# A nanobody against a basic, partly hydrophobic face of an IS200-like transposase

The chemical problem at this site is that hydrophobic and positively charged side chains share one mostly helical surface. A binder has to cover aromatic and aliphatic groups while accommodating the lysines and arginine beside them, which are costly to strip of water. The target is a bacterial transposase IS200-like domain-containing protein, and the sequence here may be a single domain of it.

Target sequence: MANTYTQIYIQVIFAVQGRQNLIRNDWKDALYKYITGIVKGQNQKLYIVNGIPNHIYILLSLRPAIALSDLVRNIKANSSKFINKRDWIRGKFQWQEGFGAFSPIVFLLR

Starting nanobody (VHH): QVQLVETGGGLVQPGGSLRLSCAASGFDFEYYDMGWARQVPGKGLEWVSRIFFEGSAKYQDSVKGRFTISRDNAKSTVYLQMNSLKPEDTAVYYCAKANIYRLDMYVLWGQGTQVTVSS

Computed backbone of the complex, before any changes:
Amino acid sequence: MANTYTQIYIQVIFAVQGRQNLIRNDWKDALYKYITGIVKGQNQKLYIVNGIPNHIYILLSLRPAIALSDLVRNIKANSSKFINKRDWIRGKFQWQEGFGAFSPIVFLLR
Amino acid sequence: QVQLVETGGGLVQPGGSLRLSCAASGFDFEYYDMGWARQVPGKGLEWVSRIFFEGSAKYQDSVKGRFTISRDNAKSTVYLQMNSLKPEDTAVYYCAKANIYRLDMYVLWGQGTQVTVSS
């Protein structure tokens, strides 16, 4: 008997509002860890979170019952509040509206 | 599931020191902000200190400079070092776990530990 599972990997990308270079090296790792915590709290698997000063890149897999747009909305809403509550920047931090998502095809492992 | 167990309270004279411990279990401790709140006799619950998961801390003004919050992720434990204690610090002290989605929402899960500062 063989159990076969389809793994769906999704790459998500989103930017700081106006592509401002606000994500500094001294707190970027705390931000990545916070995003990881949010994804784990939604019972989803995060594989990689990384970025540059104006963008975040996430590799994750989704369980079939959850909408990607809801997950990304939760990540963005909560991480912007997190950054603002930490007072890491002058003024208000906001993400740019929208996100990119890409779903590479992964061959099944048996 | 979530458990927070506070220890280290006691009776101490003004000017004395105590160290509180909070042993946590039932959640992925390293991802959560933690804190201490206190229930002062005849008054409501008030926050005392917060420690962020990355290790930085915030304090109520009345304890700043006297209290130090810390955490040990390997032991899933939060500490509160209380120095220069005053009678107004008399309270039941509760360990609190932050909600990861509502970062200003803290939940108290334990029974607390009594701190009494009295001559």

Every structure and binding outcome here comes from a computer model and its rating of the interface, and none has been measured. Numbering runs sequentially along each chain and follows no antibody scheme. Each design is made from, and compared with, the best one so far, called the incumbent.

## The CDR2 and CDR3 contacts

The first design carries F52D, at a CDR2 position where the binder's phenylalanine lies against target Arg86. Predicted binding is essentially unchanged, and the starting nanobody remains the incumbent. Asp52 forms a salt bridge with that arginine, but binder Asp33 loses its own bridge to it, and binder Glu30 stops packing against target Lys33. One ion pair seems simply to have replaced another.

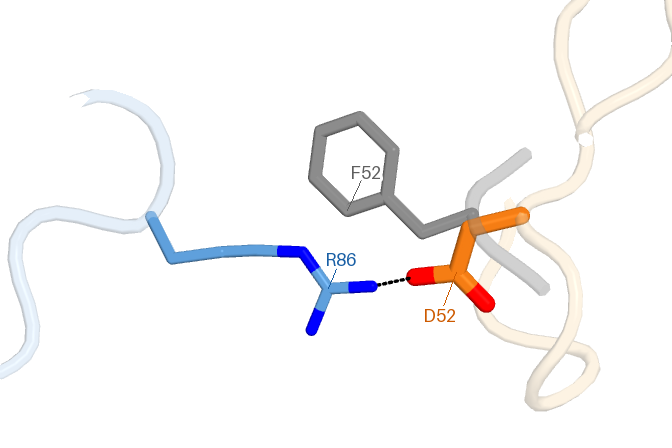
F52D beside target Arg86, with the old side chain in gray, the new one in orange and the target's residues in blue. In every panel, a dashed line is a polar contact in that particular model; the text follows the consensus of the predictions, so the two can differ.

I100P/D104I changes two CDR3 residues. Binder Ile100 rests on target Tyr34, Gly37 and Ile38 and makes a backbone hydrogen bond to that tyrosine, while binder Asp104 only grazes target Lys85. The pair is inferior by the score. The model cannot place this design reliably, so there are no new contacts to read. Proline constrains the backbone and D104I removes a negative charge near a lysine, and either could be responsible.

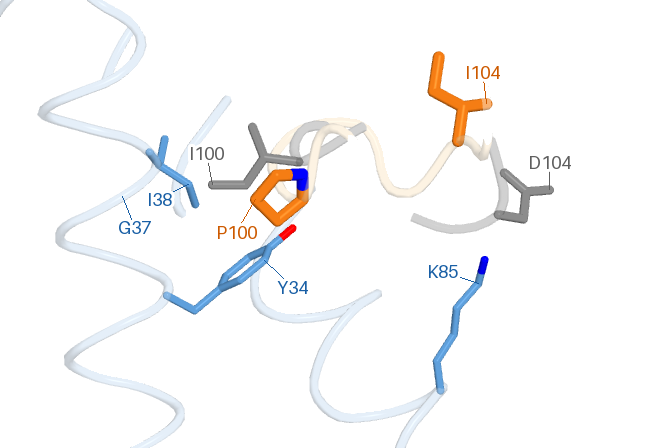
I100P/D104I with target Tyr34, Gly37, Ile38 and Lys85.

F53Y adds a hydroxyl to the CDR2 ring that sits among target Ala30, Lys33, Tyr34 and Phe82. Predicted binding is weaker. The bound geometry is uncertain, but a plausible cost is that the hydroxyl enters a largely nonpolar space with too little room or no hydrogen-bonding partner.

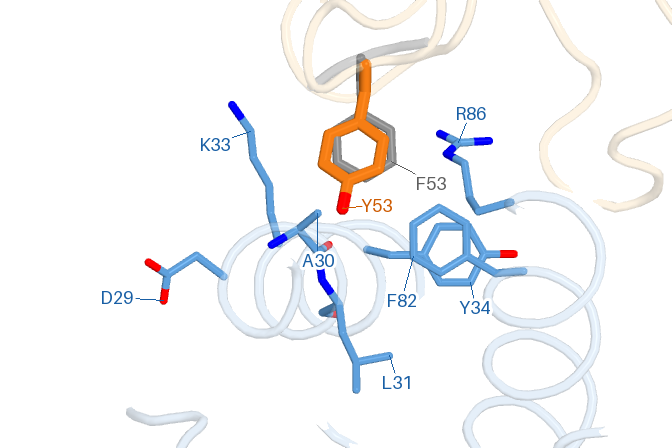
F53Y laid onto the earlier design's pose, among target residues including Ala30, Lys33, Tyr34 and Phe82.

Next door, E54R reverses the charge of a binder glutamate that touches target Ala30 and pairs with target Arg86. The substitution is predicted to be damaging. No dependable pose emerges, though an arginine cannot keep that salt bridge and would probably be repelled by the basic surface.

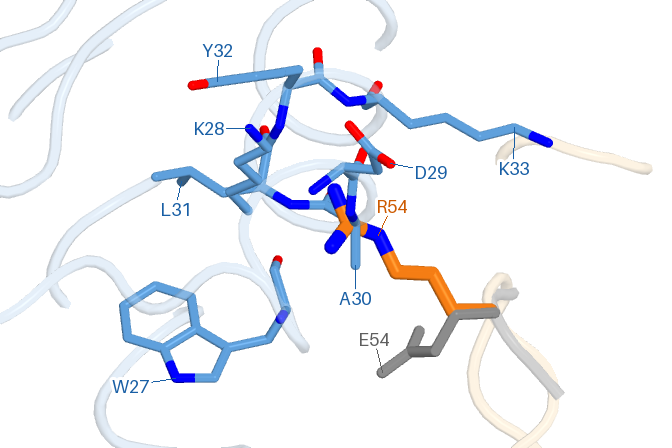
E54R superposed on the earlier design's pose, beside the target stretch from Trp27 to Lys33.

F53I puts a branched aliphatic side chain in place of the binder ring that meets target Ala30, Lys33, Tyr34 and Phe82. By the score, this design is inferior to the incumbent. Its placement is unresolved, but isoleucine branches close to the backbone and may be the wrong shape to reach the surface that phenylalanine covers.

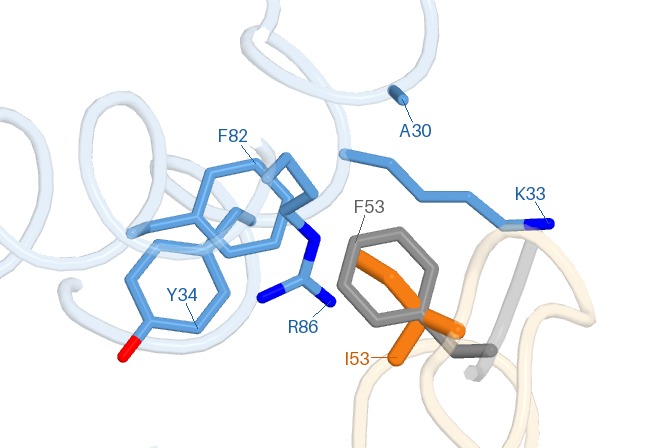
F53I with target Ala30, Lys33, Tyr34, Phe82 and Arg86.

K58N/Y101I spans two loops. Binder Lys58, in CDR2, has no persistent contact with the target, whereas binder Tyr101, in CDR3, leans on target Ile38 and hydrogen-bonds to target Gln42. Together the substitutions give weaker predicted binding. There is no trustworthy pose to inspect. Position 101 is the more obvious suspect because it lies at the interface, but the two effects cannot be separated.

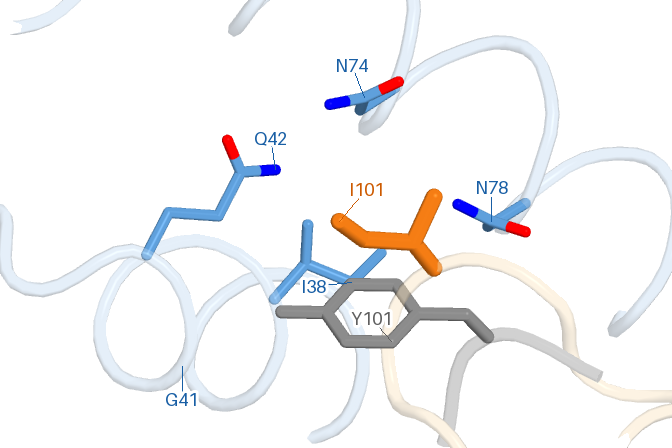
Y101I with target Ile38, Gly41, Gln42, Asn74 and Asn78.

## The base of CDR3 and the CDR1 edge

V107D introduces an acid toward the end of CDR3, where the binder's valine makes no lasting contact with the target. It is predicted to be advantageous, and this design becomes the incumbent. Asp107 has no regular partner on the target either, so the contacts do not explain the gain. Longer-range attraction to the basic site is one possibility, and an effect on loop conformation is another.

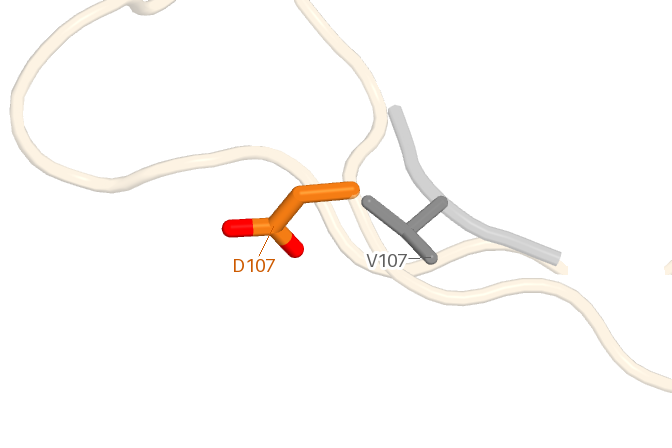
V107D, with no target residue close enough to be drawn.

In CDR1, Y31Q replaces a binder tyrosine that lies across target Lys33, Thr36, Gly37 and Lys40. Predicted binding is much weaker, and the model no longer settles on a bound arrangement. A glycine leaves an open patch on a helix, and a flat ring can cover it while touching the hydrocarbon stems of the flanking lysines. A flexible, polar glutamine probably cannot do the same.

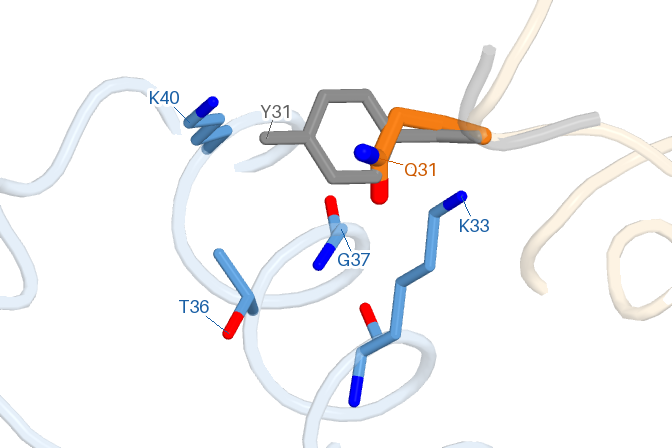
Y31Q against target Lys33, Thr36, Gly37 and Lys40.

E30D/F53Y shortens the binder glutamate that both packs and ion-pairs with target Lys33, and again adds a hydroxyl to the ring facing target Ala30, Lys33, Tyr34 and Phe82. The combination is far inferior by the score and yields no reliable structure. F53Y was already unfavorable alone. The shorter acid may add to the penalty, but the incumbent has also changed since then, so the larger loss cannot be assigned to E30D.

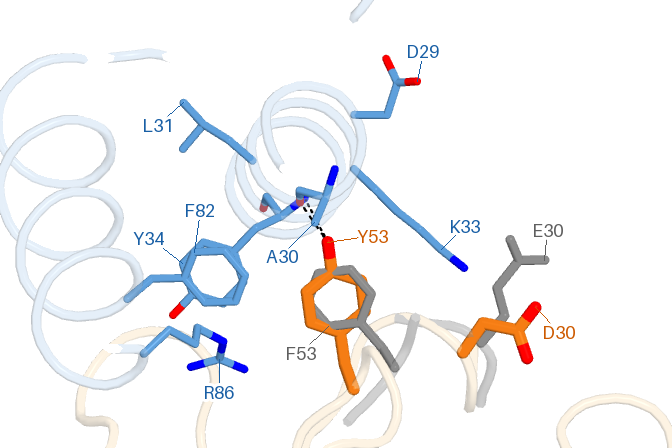
E30D/F53Y with target residues including Ala30, Lys33, Tyr34, Phe82 and Arg86.

E30Q keeps the length of binder Glu30 but removes the charge it offers to target Lys33. The substitution is predicted to be tolerated, with no clear gain, and the incumbent stays. Gln30 still lies against the lysine and makes a backbone hydrogen bond to it, while binder Leu103 loses contact with target Tyr34. This salt bridge appears dispensable, perhaps because the other contacts with the lysine suffice.

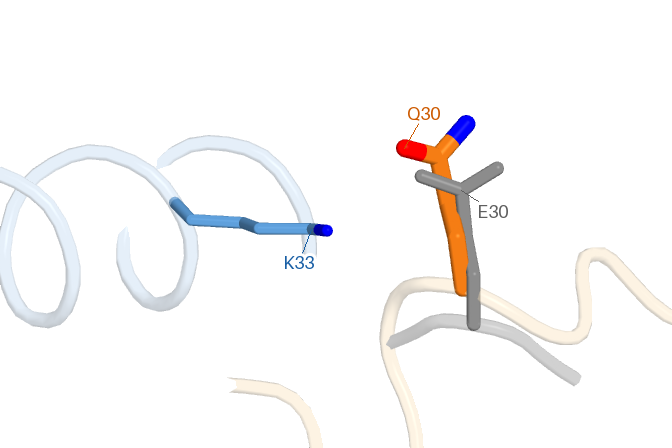
E30Q beside target Lys33.

## CDR2 and the surface around target Arg86

F52D now appears in the Asp107 background, again replacing the binder ring that rests on target Arg86. This time predicted binding is stronger, and the new incumbent carries F52D/V107D. As before, binder Asp52 takes over the salt bridge to the arginine from binder Asp33. Binder Glu30 trades its packing on target Lys33 for a backbone hydrogen bond, and binder Tyr101 loses a hydrogen bond to the backbone of target Gly41. Much the same exchange at the arginine made no difference earlier, so the benefit seems to depend on context in a way these contacts leave unexplained.

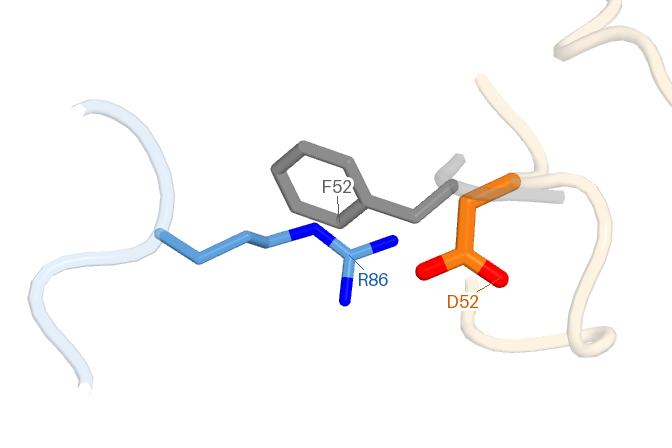
F52D next to target Arg86.

F53L substitutes leucine for the binder phenylalanine, which in this incumbent contacts target Lys33, Tyr34 and Phe82. It is predicted to be severely damaging. The model finds no convincing way to seat the nanobody. Leucine is hydrophobic but smaller, and this particular background may be unable to absorb a loss of packing there.

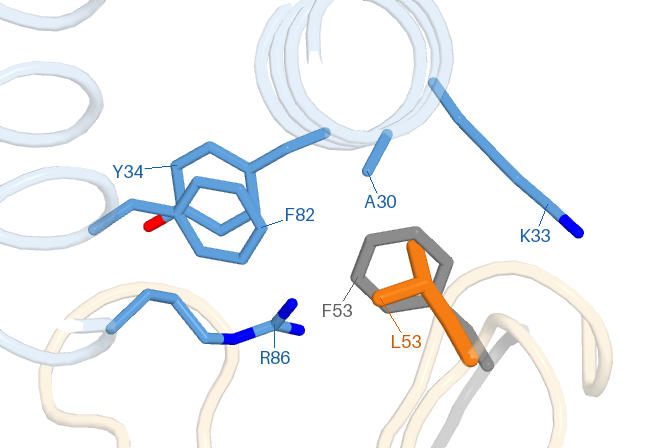
F53L among target Ala30, Lys33, Tyr34, Phe82 and Arg86.

With E54W, a large indole replaces the binder acid that touches target Ala30 and bridges to target Arg86. Predicted binding comes out weaker. Trp54 spreads over target Asp29, Ala30 and Lys33, and binder Glu30 regains its packing on that lysine, but the salt bridge from position 54 is gone. Taken with E54R, this suggests that the negative charge is worth more here than added contact surface.

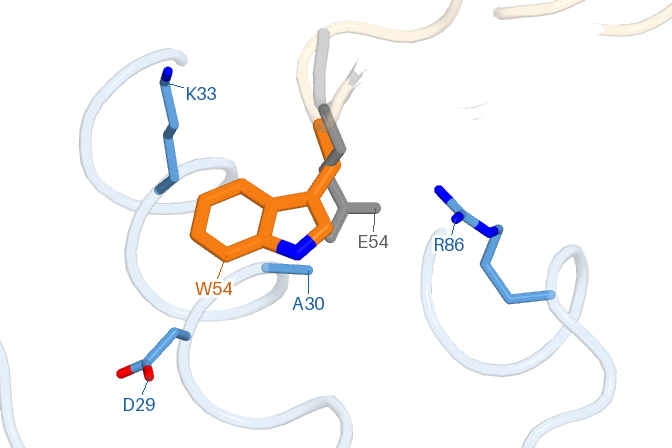
E54W with target Asp29, Ala30, Lys33 and Arg86.

## CDR3 and CDR2 around target Tyr34

R102D reverses the charge of a CDR3 arginine that has no consistent partner on the target. Predicted binding stays about level, and the substitution is not carried forward. Asp102 also makes no stable contact, although binder Asp104 gains a salt bridge to target Lys85. Making the binder more negative is evidently no guarantee of a gain, even against this basic face.

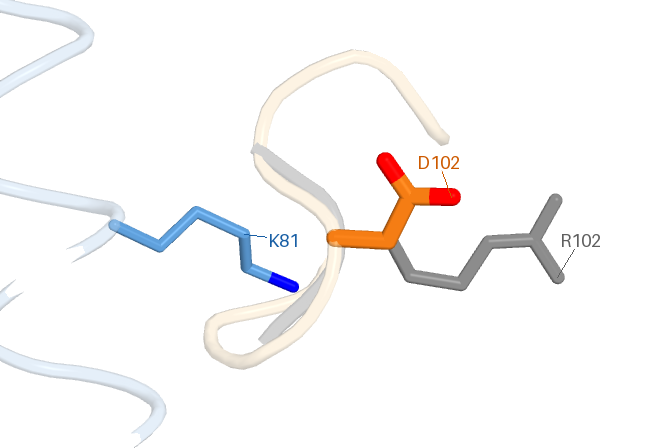
R102D with target Lys81.

I100F enlarges the binder residue that sits on target Tyr34, Gly37 and Ile38 and has a backbone hydrogen bond to that tyrosine. The result is much weaker predicted binding. Phe100 keeps the same partners and the hydrogen bond, but the nanobody shifts on the target and binder Tyr101 comes away from target Ile38. The likely reading is that the ring fits only by disturbing the interface around it.

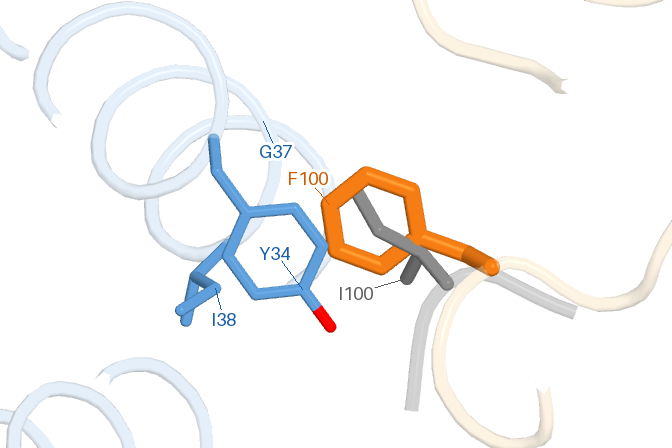
I100F against target Tyr34, Gly37 and Ile38.

D52T/Y101S places small hydroxyl-bearing residues in both loops. In the incumbent, binder Asp52 pairs with target Arg86, and binder Tyr101 lies against target Ile38 and Asn78. This design is superior by the score and takes over as incumbent, retaining Asp107. Thr52 packs against the arginine, and binder Asp33 recovers its salt bridge there, although binder Arg50 now brings a positive charge close by. Binder Glu30 again packs on target Lys33, while binder Ser101 only brushes target Tyr34, Ile38, Asn78 and Lys81. A better arrangement around the target arginine or less crowding in CDR3 could account for the gain, but neither substitution is tested alone.

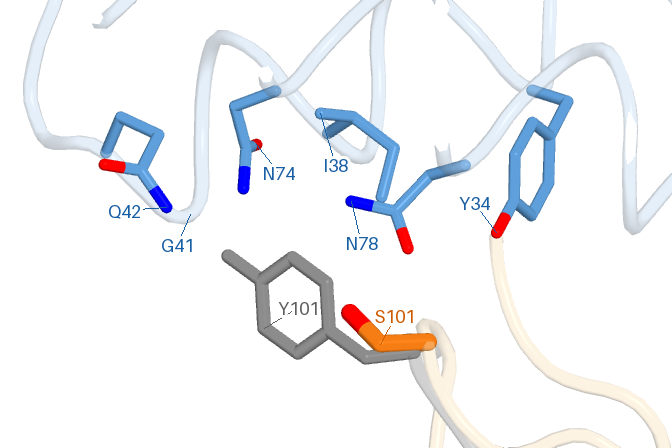
Y101S with target Tyr34, Ile38, Gly41, Gln42, Asn74 and Asn78.

I100Y brings a phenol to the binder isoleucine's seat on target Tyr34, Gly37 and Ile38. The change is predicted to be highly damaging. Tyr100 still touches the first two but loses the third, and its backbone hydrogen bond goes to target Asn78 in place of Tyr34. Binder Tyr32 replaces binder Tyr31 on target Gly37, binder Leu103 picks up target Lys81, and binder Asp33 and Arg50 both disengage from target Arg86. As with phenylalanine, a bulky residue here seems to force rearrangement well beyond its own position.

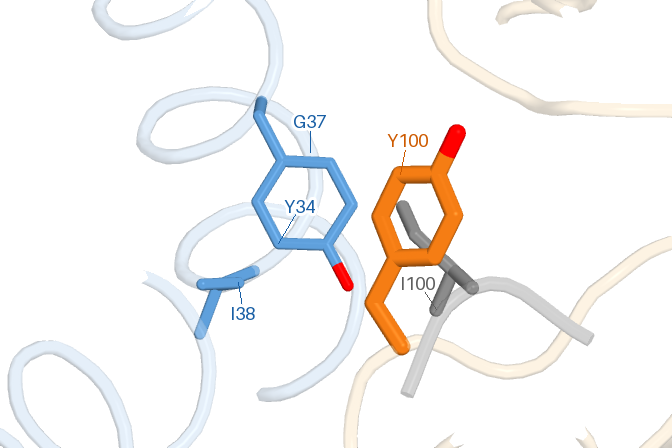
I100Y with target Tyr34, Gly37 and Ile38.

I100P, now on its own, alters the same binder residue, with its packing on target Tyr34, Gly37 and Ile38 and its backbone hydrogen bond. Predicted binding is weaker than the incumbent's. Pro100 keeps the hydrogen bond to target Tyr34 and the packing on Tyr34 and Ile38, but no longer covers Gly37. Binder Tyr31 also leaves that glycine, while binder Tyr32 moves onto it and hydrogen-bonds to the target backbone at Gly37 and Gly41. Binder Asp33 and Arg50 again part from target Arg86. Proline probably fills this space less completely than isoleucine, at a smaller cost than the aromatic rings incur.

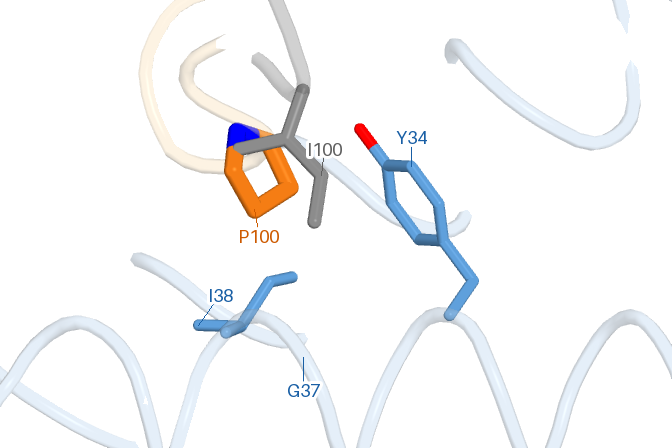
I100P with target Tyr34, Gly37 and Ile38.

F53L returns in the Thr52/Ser101 background, where the binder's ring touches target Ala30, Lys33, Tyr34 and Phe82. Here it is predicted to be tolerated, roughly matching the incumbent without replacing it. Leu53 keeps all those partners except the alanine. Binder Glu54 gains contact with target Trp88, and binder Glu30 loses its backbone hydrogen bond to target Lys33. An aromatic ring is therefore not essential in the model, and whether leucine serves appears to depend on the residues at binder positions 52, 101 or both.

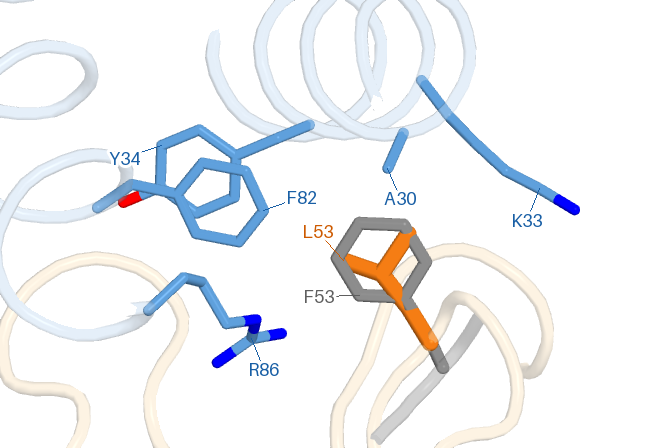
F53L with target Ala30, Lys33, Tyr34, Phe82 and Arg86.

## The interface as a whole

The best design overall carries F52T/Y101S/V107D relative to the starting nanobody. Its predicted binding is much stronger than the start's, and its interface is modelled with confidence.

Final sequence: QVQLVETGGGLVQPGGSLRLSCAASGFDFEYYDMGWARQVPGKGLEWVSRITFEGSAKYQDSVKGRFTISRDNAKSTVYLQMNSLKPEDTAVYYCAKANISRLDMYDLWGQGTQVTVSS

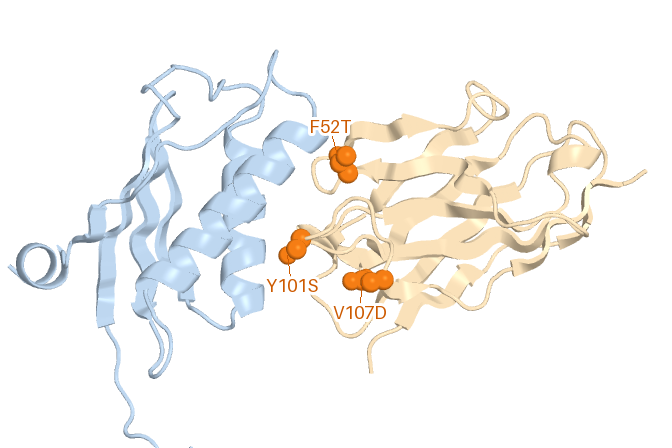
The whole final complex, with the target in pale blue, the binder in pale orange and the side chains that differ from the start as orange spheres.

The predictions favor a binder that fits closely along the target helix from Ala30 to Lys40, with binder positions 31, 53 and 100 carrying the packing. Position 31 does much better with tyrosine than with glutamine over target Gly37. Position 100 prefers isoleucine against target Tyr34, Gly37 and Ile38. At position 53, phenylalanine is the dependable partner for target Tyr34 and Phe82, and leucine matches it in only one of two backgrounds. Binder Leu103 extends the packing to target Phe82 and Lys85, though no substitution tests its importance.

Around that core, the predictions favor acids placed where they meet the target's basic residues. Binder Glu54 and Asp33 pair with target Arg86, and the untested binder Asp28 pairs with target Lys40, while binder position 30 accepts either glutamate or glutamine against target Lys33. Small polar residues at binder positions 52 and 101 are favored as a pair, and aspartate at 107 is favored without any steady contact. The changes to avoid are aromatic rings or proline at 100, tyrosine or isoleucine at 53, loss of the ring at 31, and a basic or bulky residue in place of the acid at 54.